Changing a nanobody against a clostridial RidA protein

The target, a RidA family protein from Clostridia: MEIQRFDKRPGCSRVVIHNHVAYFTGHVAAGKQPTLREQGEAVLKRYDELFERFGLKKENILYSNAYVQDISKYKEEFEPIFNEWCGTENAPAGVTVQALCADPDYLLELALIVATD

The starting nanobody, numbered sequentially along its chain: QVQLVESGGGLVQAGGSLRLSCAASESISSLDVMGWFRQAPGPEREFVATIDLKDGDTYYRNSVKGRFTISRDNAKNTVYLQMNNMKPEDTAVYYCAASRGKVGFSPKIYDYWGQGTQVTVSS

The predicted pose of the binder on its target:
Amino acid sequence: MEIQRFDKRPGCSRVVIHNHVAYFTGHVAAGKQPTLREQGEAVLKRYDELFERFGLKKENILYSNAYVQDISKYKEEFEPIFNEWCGTENAPAGVTVQALCADPDYLLELALIVATD
Amino acid sequence: QVQLVESGGGLVQAGGSLRLSCAASESISSLDVMGWFRQAPGPEREFVATIDLKDGDTYYRNSVKGRFTISRDNAKNTVYLQMNNMKPEDTAVYYCAASRGKVGFSPKIYDYWGQGTQVTVSS
Repeated sequence: MEIQRFDKRPGCSRVVIHNHVAYFTGHVAAGKQPTLREQGEAVLKRYDELFERFGLKKENILYSNAYVQDISKYKEEFEPIFNEWCGTENAPAGVTVQALCADPDYLLELALIVATD
Repeated sequence: QVQLVESGGGLVQAGGSLRLSCAASESISSLDVMGWFRQAPGPEREFVATIDLKDGDTYYRNSVKGRFTISRDNAKNTVYLQMNNMKPEDTAVYYCAASRGKVGFSPKIYDYWGQGTQVTVSS
């Protein structure tokens, strides 16, 4: 099947779709809010906009890659809002690890892989 | 503002072909995206095909890839949908849509819509 690329920039596409799967670039909170919870909410809102644009459903998320600057804050500040956002009935596979993002003011970077249905 | 008028719908036998046209009331070079959606009996319009008018890239619903082709004629301010090897499940009202935004598959991101043209595929 043909590879489809959207929002192309030098060296990056925001979304690549191939074989009924959408691969999203990692998203950070451009507003650099002071807490992981606030940045998490901003990132999930951005994904809501993208899901609407491409007609995607949260129950079709296959995999989440979450990179968190301070992993000790994950369980309290991000995990609850992510679980509520995507729902627990069809929770994706995934990984959450501690990592420094390219800009240290980003407390979270989230990349999703989503079935297009 | 922008008015879209579809034409070319009708009855076709399975395996046949039909070409839809969508004429725009202003130059399509002033738009960013045009495309086709369809609605069978039921609540939702489904994505069929779109063309990014800035770079010419085309995008298709998986079930129509290889059978349908979207194209444009800037001189006529018209976008076409060539539908080949048609199947009974292609039966629907086909709508032309346009936007001054980014390409996508949801009806909600398209600002301008035609009135629709019926396509019926008999077995």

The structures and binding outcomes here are all computed, and no affinity measurement backs them.

1. The first mutant was K102Y, in the nanobody's CDR3. The lysine lay against the target's D7 and R53 and formed a salt bridge with D7, though it was also near the like-charged R14, R46 and R53. The change was predicted to weaken binding, and the starting design remained the parent. The mutant had no reliable docking position. Tyrosine removes the repulsion, but giving up the salt bridge and fitting in a ring may have cost more.

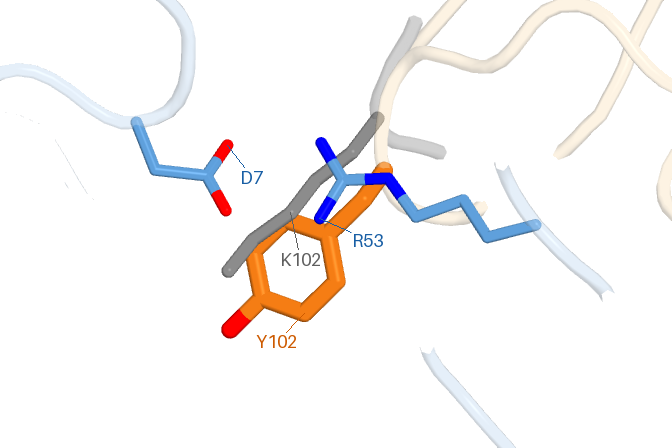
K102Y beside target D7 and R53, with the old side chain in gray, the new one in orange and target residues in blue. Throughout, dashed lines are the polar contacts of just the one model drawn; the description keeps to bonds found in a majority of the models.

2. S106T changed a CDR3 serine that hydrogen-bonded to the backbone of target E52 and, through its own backbone, to that of R53. It came out ahead in the prediction and became the parent. Threonine kept the E52 bond but not the R53 one, and the nanobody's D55 gained a salt bridge with target K8. Threonine retains the hydroxyl and adds a branch that may steady the loop, although the local contacts do not explain the gain.

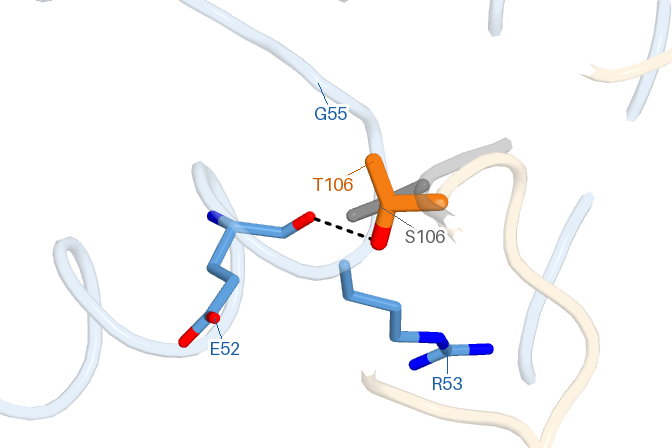
S106T with target E52, R53 and G55.

3. Next came T58I+I109F. T58, in CDR2, only grazed target E2, while I109, in CDR3, rested on target R53. The pair was predicted to impair binding and was dropped. It yielded no dependable model of the complex. A rigid ring may fit poorly against R53, but T58I could also have been responsible.

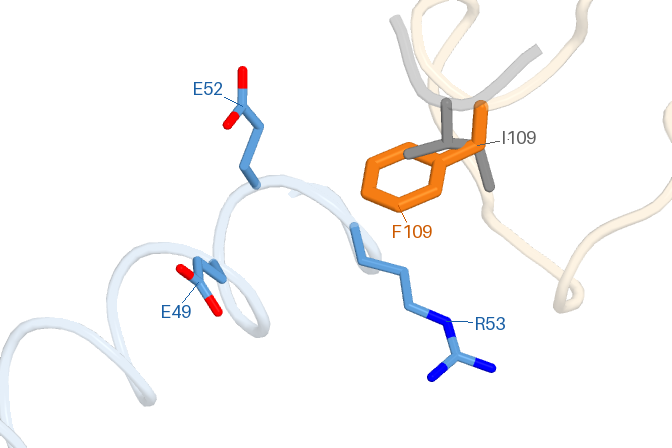
I109F with target E49, E52 and R53.

4. Y59H+F105L altered two aromatic residues. Y59, in CDR2, lay on target Q4 and F6. F105, in CDR3, lay on F6 and F54 and shared a backbone hydrogen bond with R53. The prediction was about level, so the parent stayed. Leucine reproduced the phenylalanine's contacts, suggesting that this hydrophobic patch does not require a ring. Histidine touched F6 and bonded to the backbone of target R5. Elsewhere, the nanobody's K65 reached target E2, and its D55 lost the bridge to K8.

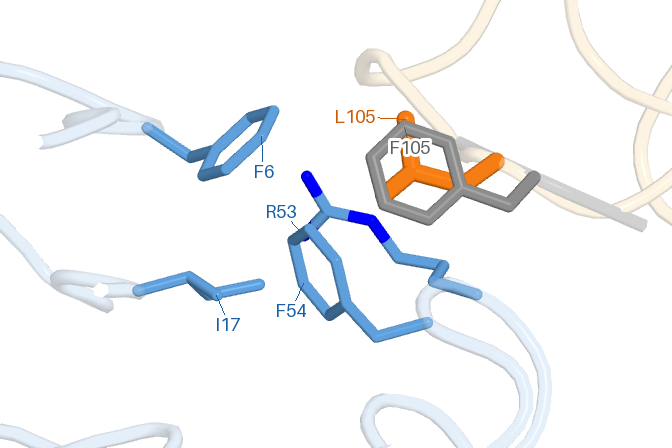
F105L with target F6, I17, R53 and F54.

5. D57S+Y59L replaced the CDR2 aspartate that paired with target K8 and the tyrosine covering target Q4 and F6. The mutant came out far behind in the prediction and was discarded. Its placement on the target was uncertain. Serine cannot form a salt bridge, and leucine lacks tyrosine's flat face and hydroxyl, so either loss could have mattered.

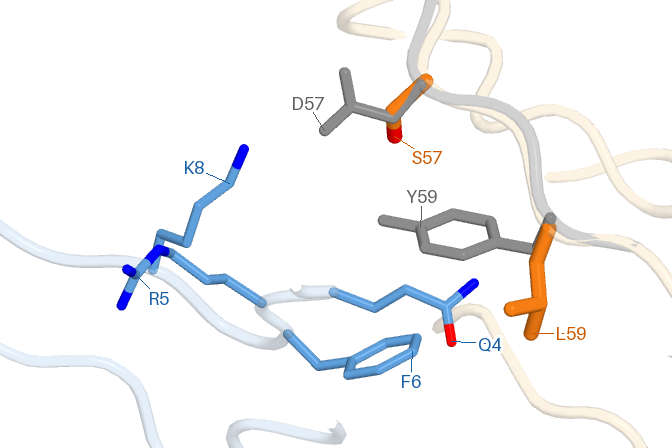
D57S+Y59L, overlaid on the parent's pose, with target Q4, R5, F6 and K8.

6. G104L+T106S changed a CDR3 glycine that brushed target R53, along with the threonine bonded to the backbone of target E52. Binding was predicted to weaken sharply, and neither change was kept. No convincing complex emerged. Returning to serine undid the earlier gain, and leucine may have added strain, since glycine allows tight backbone turns that other residues resist.

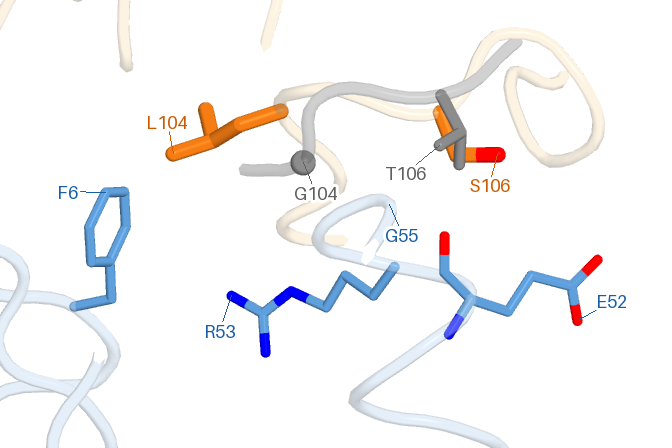
G104L+T106S, superposed on the parent's pose, with target F6, E52, R53 and G55.

7. G104V+I109F enlarged two CDR3 residues, the glycine at the edge of target R53 and the isoleucine resting on it. This was predicted to impair binding severely, and the parent stood. The nanobody again found no settled position. Both replacements of G104 fit the idea that the loop needs glycine there, though each came with a second suspect change.

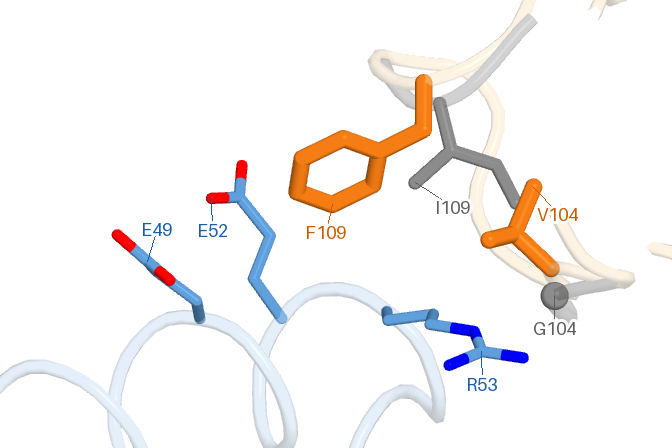
G104V+I109F, placed on the parent's pose, with target E49, E52 and R53.

8. K102Y+F105L combined changes to the lysine bridging to target D7 and the phenylalanine on target F6 and F54. It fell far behind in the prediction and was set aside. The model gave no trustworthy pose. Tyrosine was the likelier cause, because it had lost ground alone, whereas leucine had appeared in a mutant that held level.

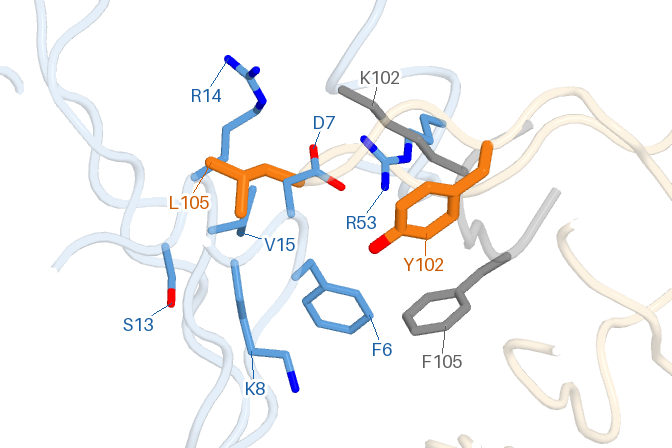
K102Y+F105L, laid over the parent's pose, with target residues including F6, D7, R14 and R53.

9. D57P+Y59T returned to the CDR2 pair that met target K8, Q4 and F6. The mutant was predicted to weaken binding greatly and was not kept. Its binding mode could not be resolved. As in mutant 5, the charge and the ring went together, so their effects cannot be separated, and proline may also have distorted the backbone.

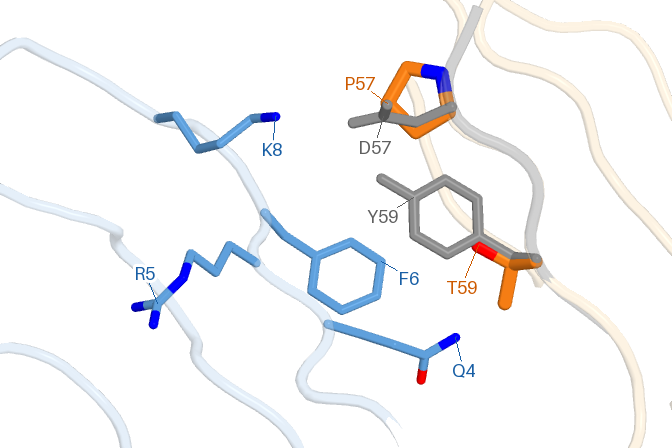
D57P+Y59T, set on the parent's pose, with target Q4, R5, F6 and K8.

10. In D32N+F105L, the CDR1 aspartate had no lasting contact with the target, while F105 sat on target F6 and F54. The pair was predicted to improve binding and became the parent. N32 made no stable contact either, and L105 preserved the packing and the backbone bond to target R53. The nanobody's N62 picked up target M1, while D55 lost its bridge to K8 and K102 its packing on D7. These contacts offer no clear explanation, and neither change was tried alone.

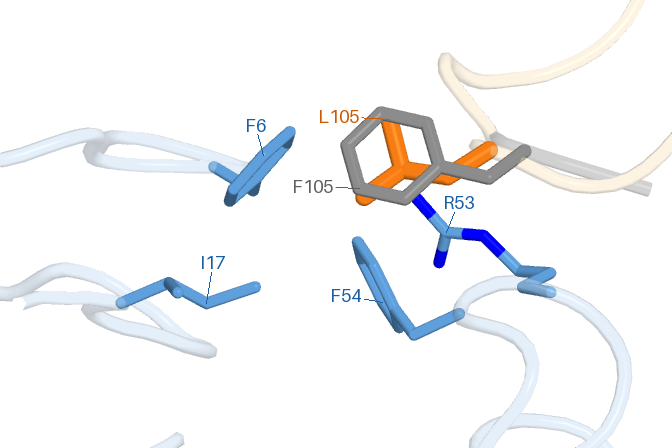
F105L with target F6, I17, R53 and F54.

11. V103Y+I109A made one CDR3 side chain larger and another smaller. V103 touched target F6 and bonded through its backbone to target R53, on which I109 rested. The mutant was predicted to strengthen binding, and both changes were carried forward. The new residues kept those contacts. In CDR2, the nanobody's D52 and D55 gained salt bridges with target K8 and Y59 gained a hydrogen bond to it, while N62 left M1. A broader ring on F6, less bulk against R53, or both may have let CDR2 settle around the lysine.

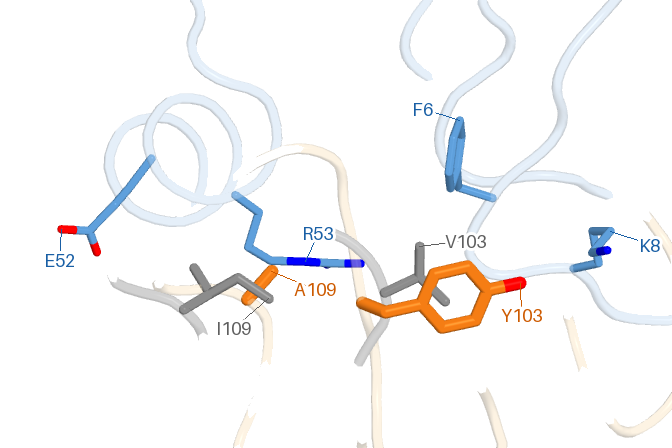
V103Y+I109A with target F6, K8, E52 and R53.

12. Y59H+K102A followed. Y59 now covered target Q4 and F6 and hydrogen-bonded to K8 and the R5 backbone, while K102 lay along target D7 and R53, near several arginines. The mutant came out behind in the prediction and was dropped. Histidine kept the packing but neither hydrogen bond, and alanine scarcely reached D7 or R53. The nanobody's D52 and K65 also lost hold of target K8 and E2, respectively. Any relief from charge repulsion apparently failed to offset these losses.

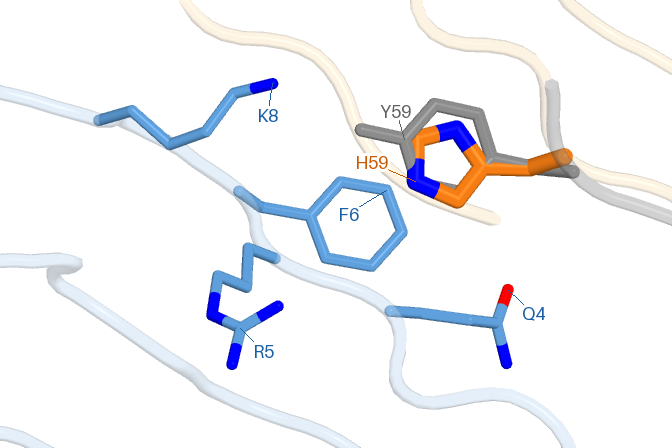
Y59H with target Q4, R5, F6 and K8.

13. L31I+Y59H paired a change in CDR1, where the leucine had no regular target contact, with replacement of the tyrosine at target Q4, R5, F6 and K8. It was predicted to impair binding heavily, leaving the parent in place. I31 made no consistent contact. H59 lay on Q4 and F6 and bonded to Q4, but the R5 and K8 bonds vanished, as did the bridge from nanobody D52 to K8. Histidine may have been tolerated in mutant 4 because that parent had no Y59 bond to K8 to lose, though an indirect effect of L31I remains possible.

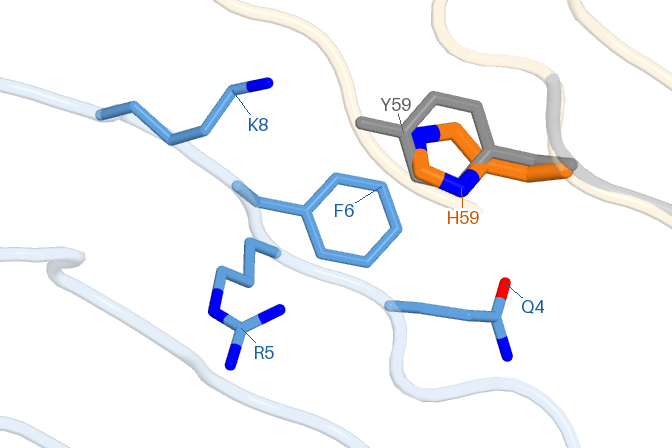
Y59H beside target Q4, R5, F6 and K8.

14. D55N+Y59H changed two CDR2 residues that held target K8, one by a salt bridge and the other by a hydrogen bond. The prediction put it far behind, and it was discarded. N55 only skimmed K8, and H59 retained just its packing on target Q4 and F6. The nanobody's D52 bridge to K8 and K102 packing on D7 went too. The polar groups around K8 seem to support one another.

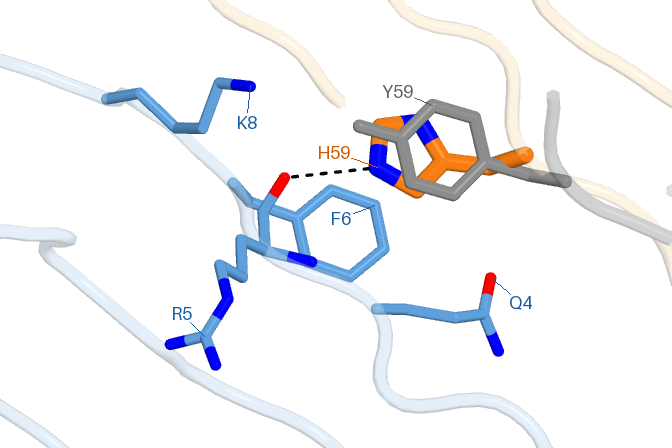
Y59H among target Q4, R5, F6 and K8.

15. A109Y was a single change to the CDR3 alanine resting on target R53. It was predicted to weaken binding substantially and was not adopted. Tyrosine touched both E52 and R53, and the nanobody's N62 gained packing and a hydrogen bond with target H20. However, nanobody D52, K65 and K102 lost their contacts with K8, E2 and D7, respectively. The ring probably shifted the whole nanobody, which would also fit the setbacks of both I109F mutants.

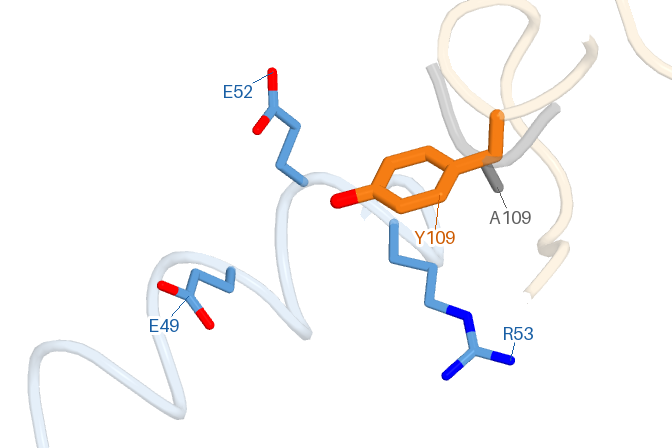
A109Y with target E49, E52 and R53.

16. D55N+K102A neutralized the aspartate paired with target K8 and the lysine lying on target D7 and R53. Binding was predicted to weaken, so the parent was retained. Asparagine hardly met K8, and alanine touched only R53. The nanobody's D52 and Y59 also let go of K8, even though neither had been changed. This again suggested an interdependent cluster, although K102A may have shared the blame.

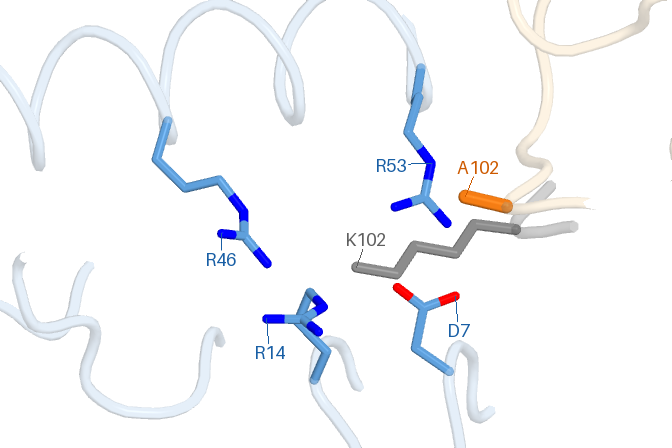
K102A with target D7, R14, R46 and R53.

17. Y59R+Y103I replaced two tyrosines that lay on target F6, with Y59 also contacting Q4, R5 and K8, and Y103 bonding through its backbone to R53. The mutant came out far behind in the prediction and was dropped. It could not be placed with confidence. Arginine would put a positive charge beside K8, and both rings were removed from F6, so either change could have hurt.

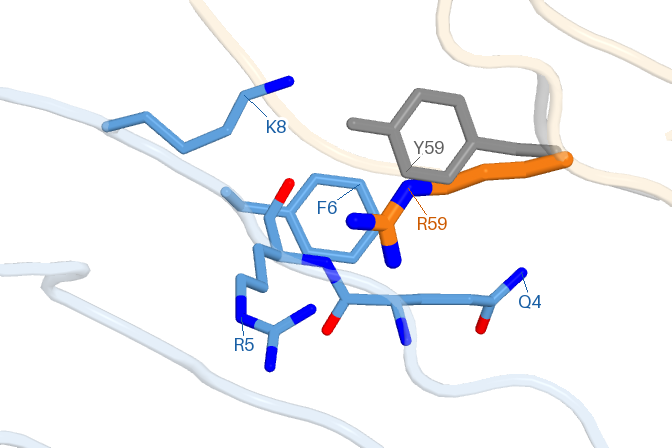
Y59R, overlaid on the parent's pose, with target Q4, R5, F6 and K8.

The best design overall was mutant 11, carrying D32N+V103Y+F105L+S106T+I109A. It came out far ahead of the start in the prediction, with a confidently modelled interface.

Its sequence: QVQLVESGGGLVQAGGSLRLSCAASESISSLNVMGWFRQAPGPEREFVATIDLKDGDTYYRNSVKGRFTISRDNAKNTVYLQMNNMKPEDTAVYYCAASRGKYGLTPKAYDYWGQGTQVTVSS

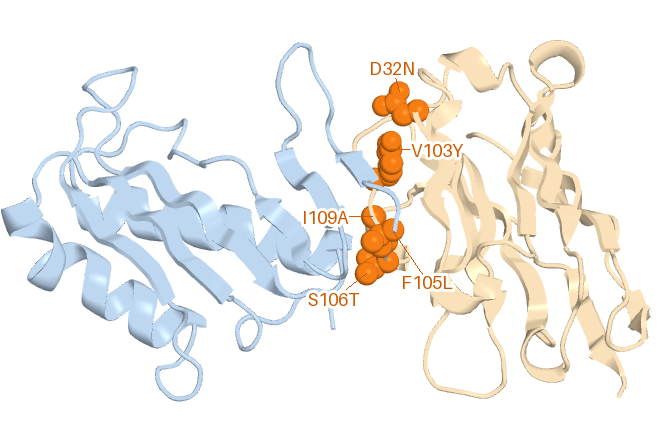
The final complex, with the target in pale blue, the nanobody in pale orange and side chains that differ from the start as orange spheres.

The predictions favor a binder that surrounds target K8 with negative charge, here from CDR2 residues D52, D55 and D57, helped by a hydrogen bond from Y59. They favor hydrophobic cover for target F6 and F54, with the nanobody's tyrosines at 59 and 103 on F6 and its leucine at 105 spanning both. Along the target helix bearing E52 and R53, the favored CDR3 makes backbone hydrogen bonds, with threonine at 106, a lysine at 108 to pair with E52, and a small residue at 109. Lysine at 102 fared better than its replacements despite the nearby target arginines.

The changes to avoid, on these predictions, are a ring at nanobody position 109 and tyrosine at 102, both of which were tested alone. Evidence from paired changes also argues against replacing G104, neutralizing the aspartates around target K8, or giving up Y59.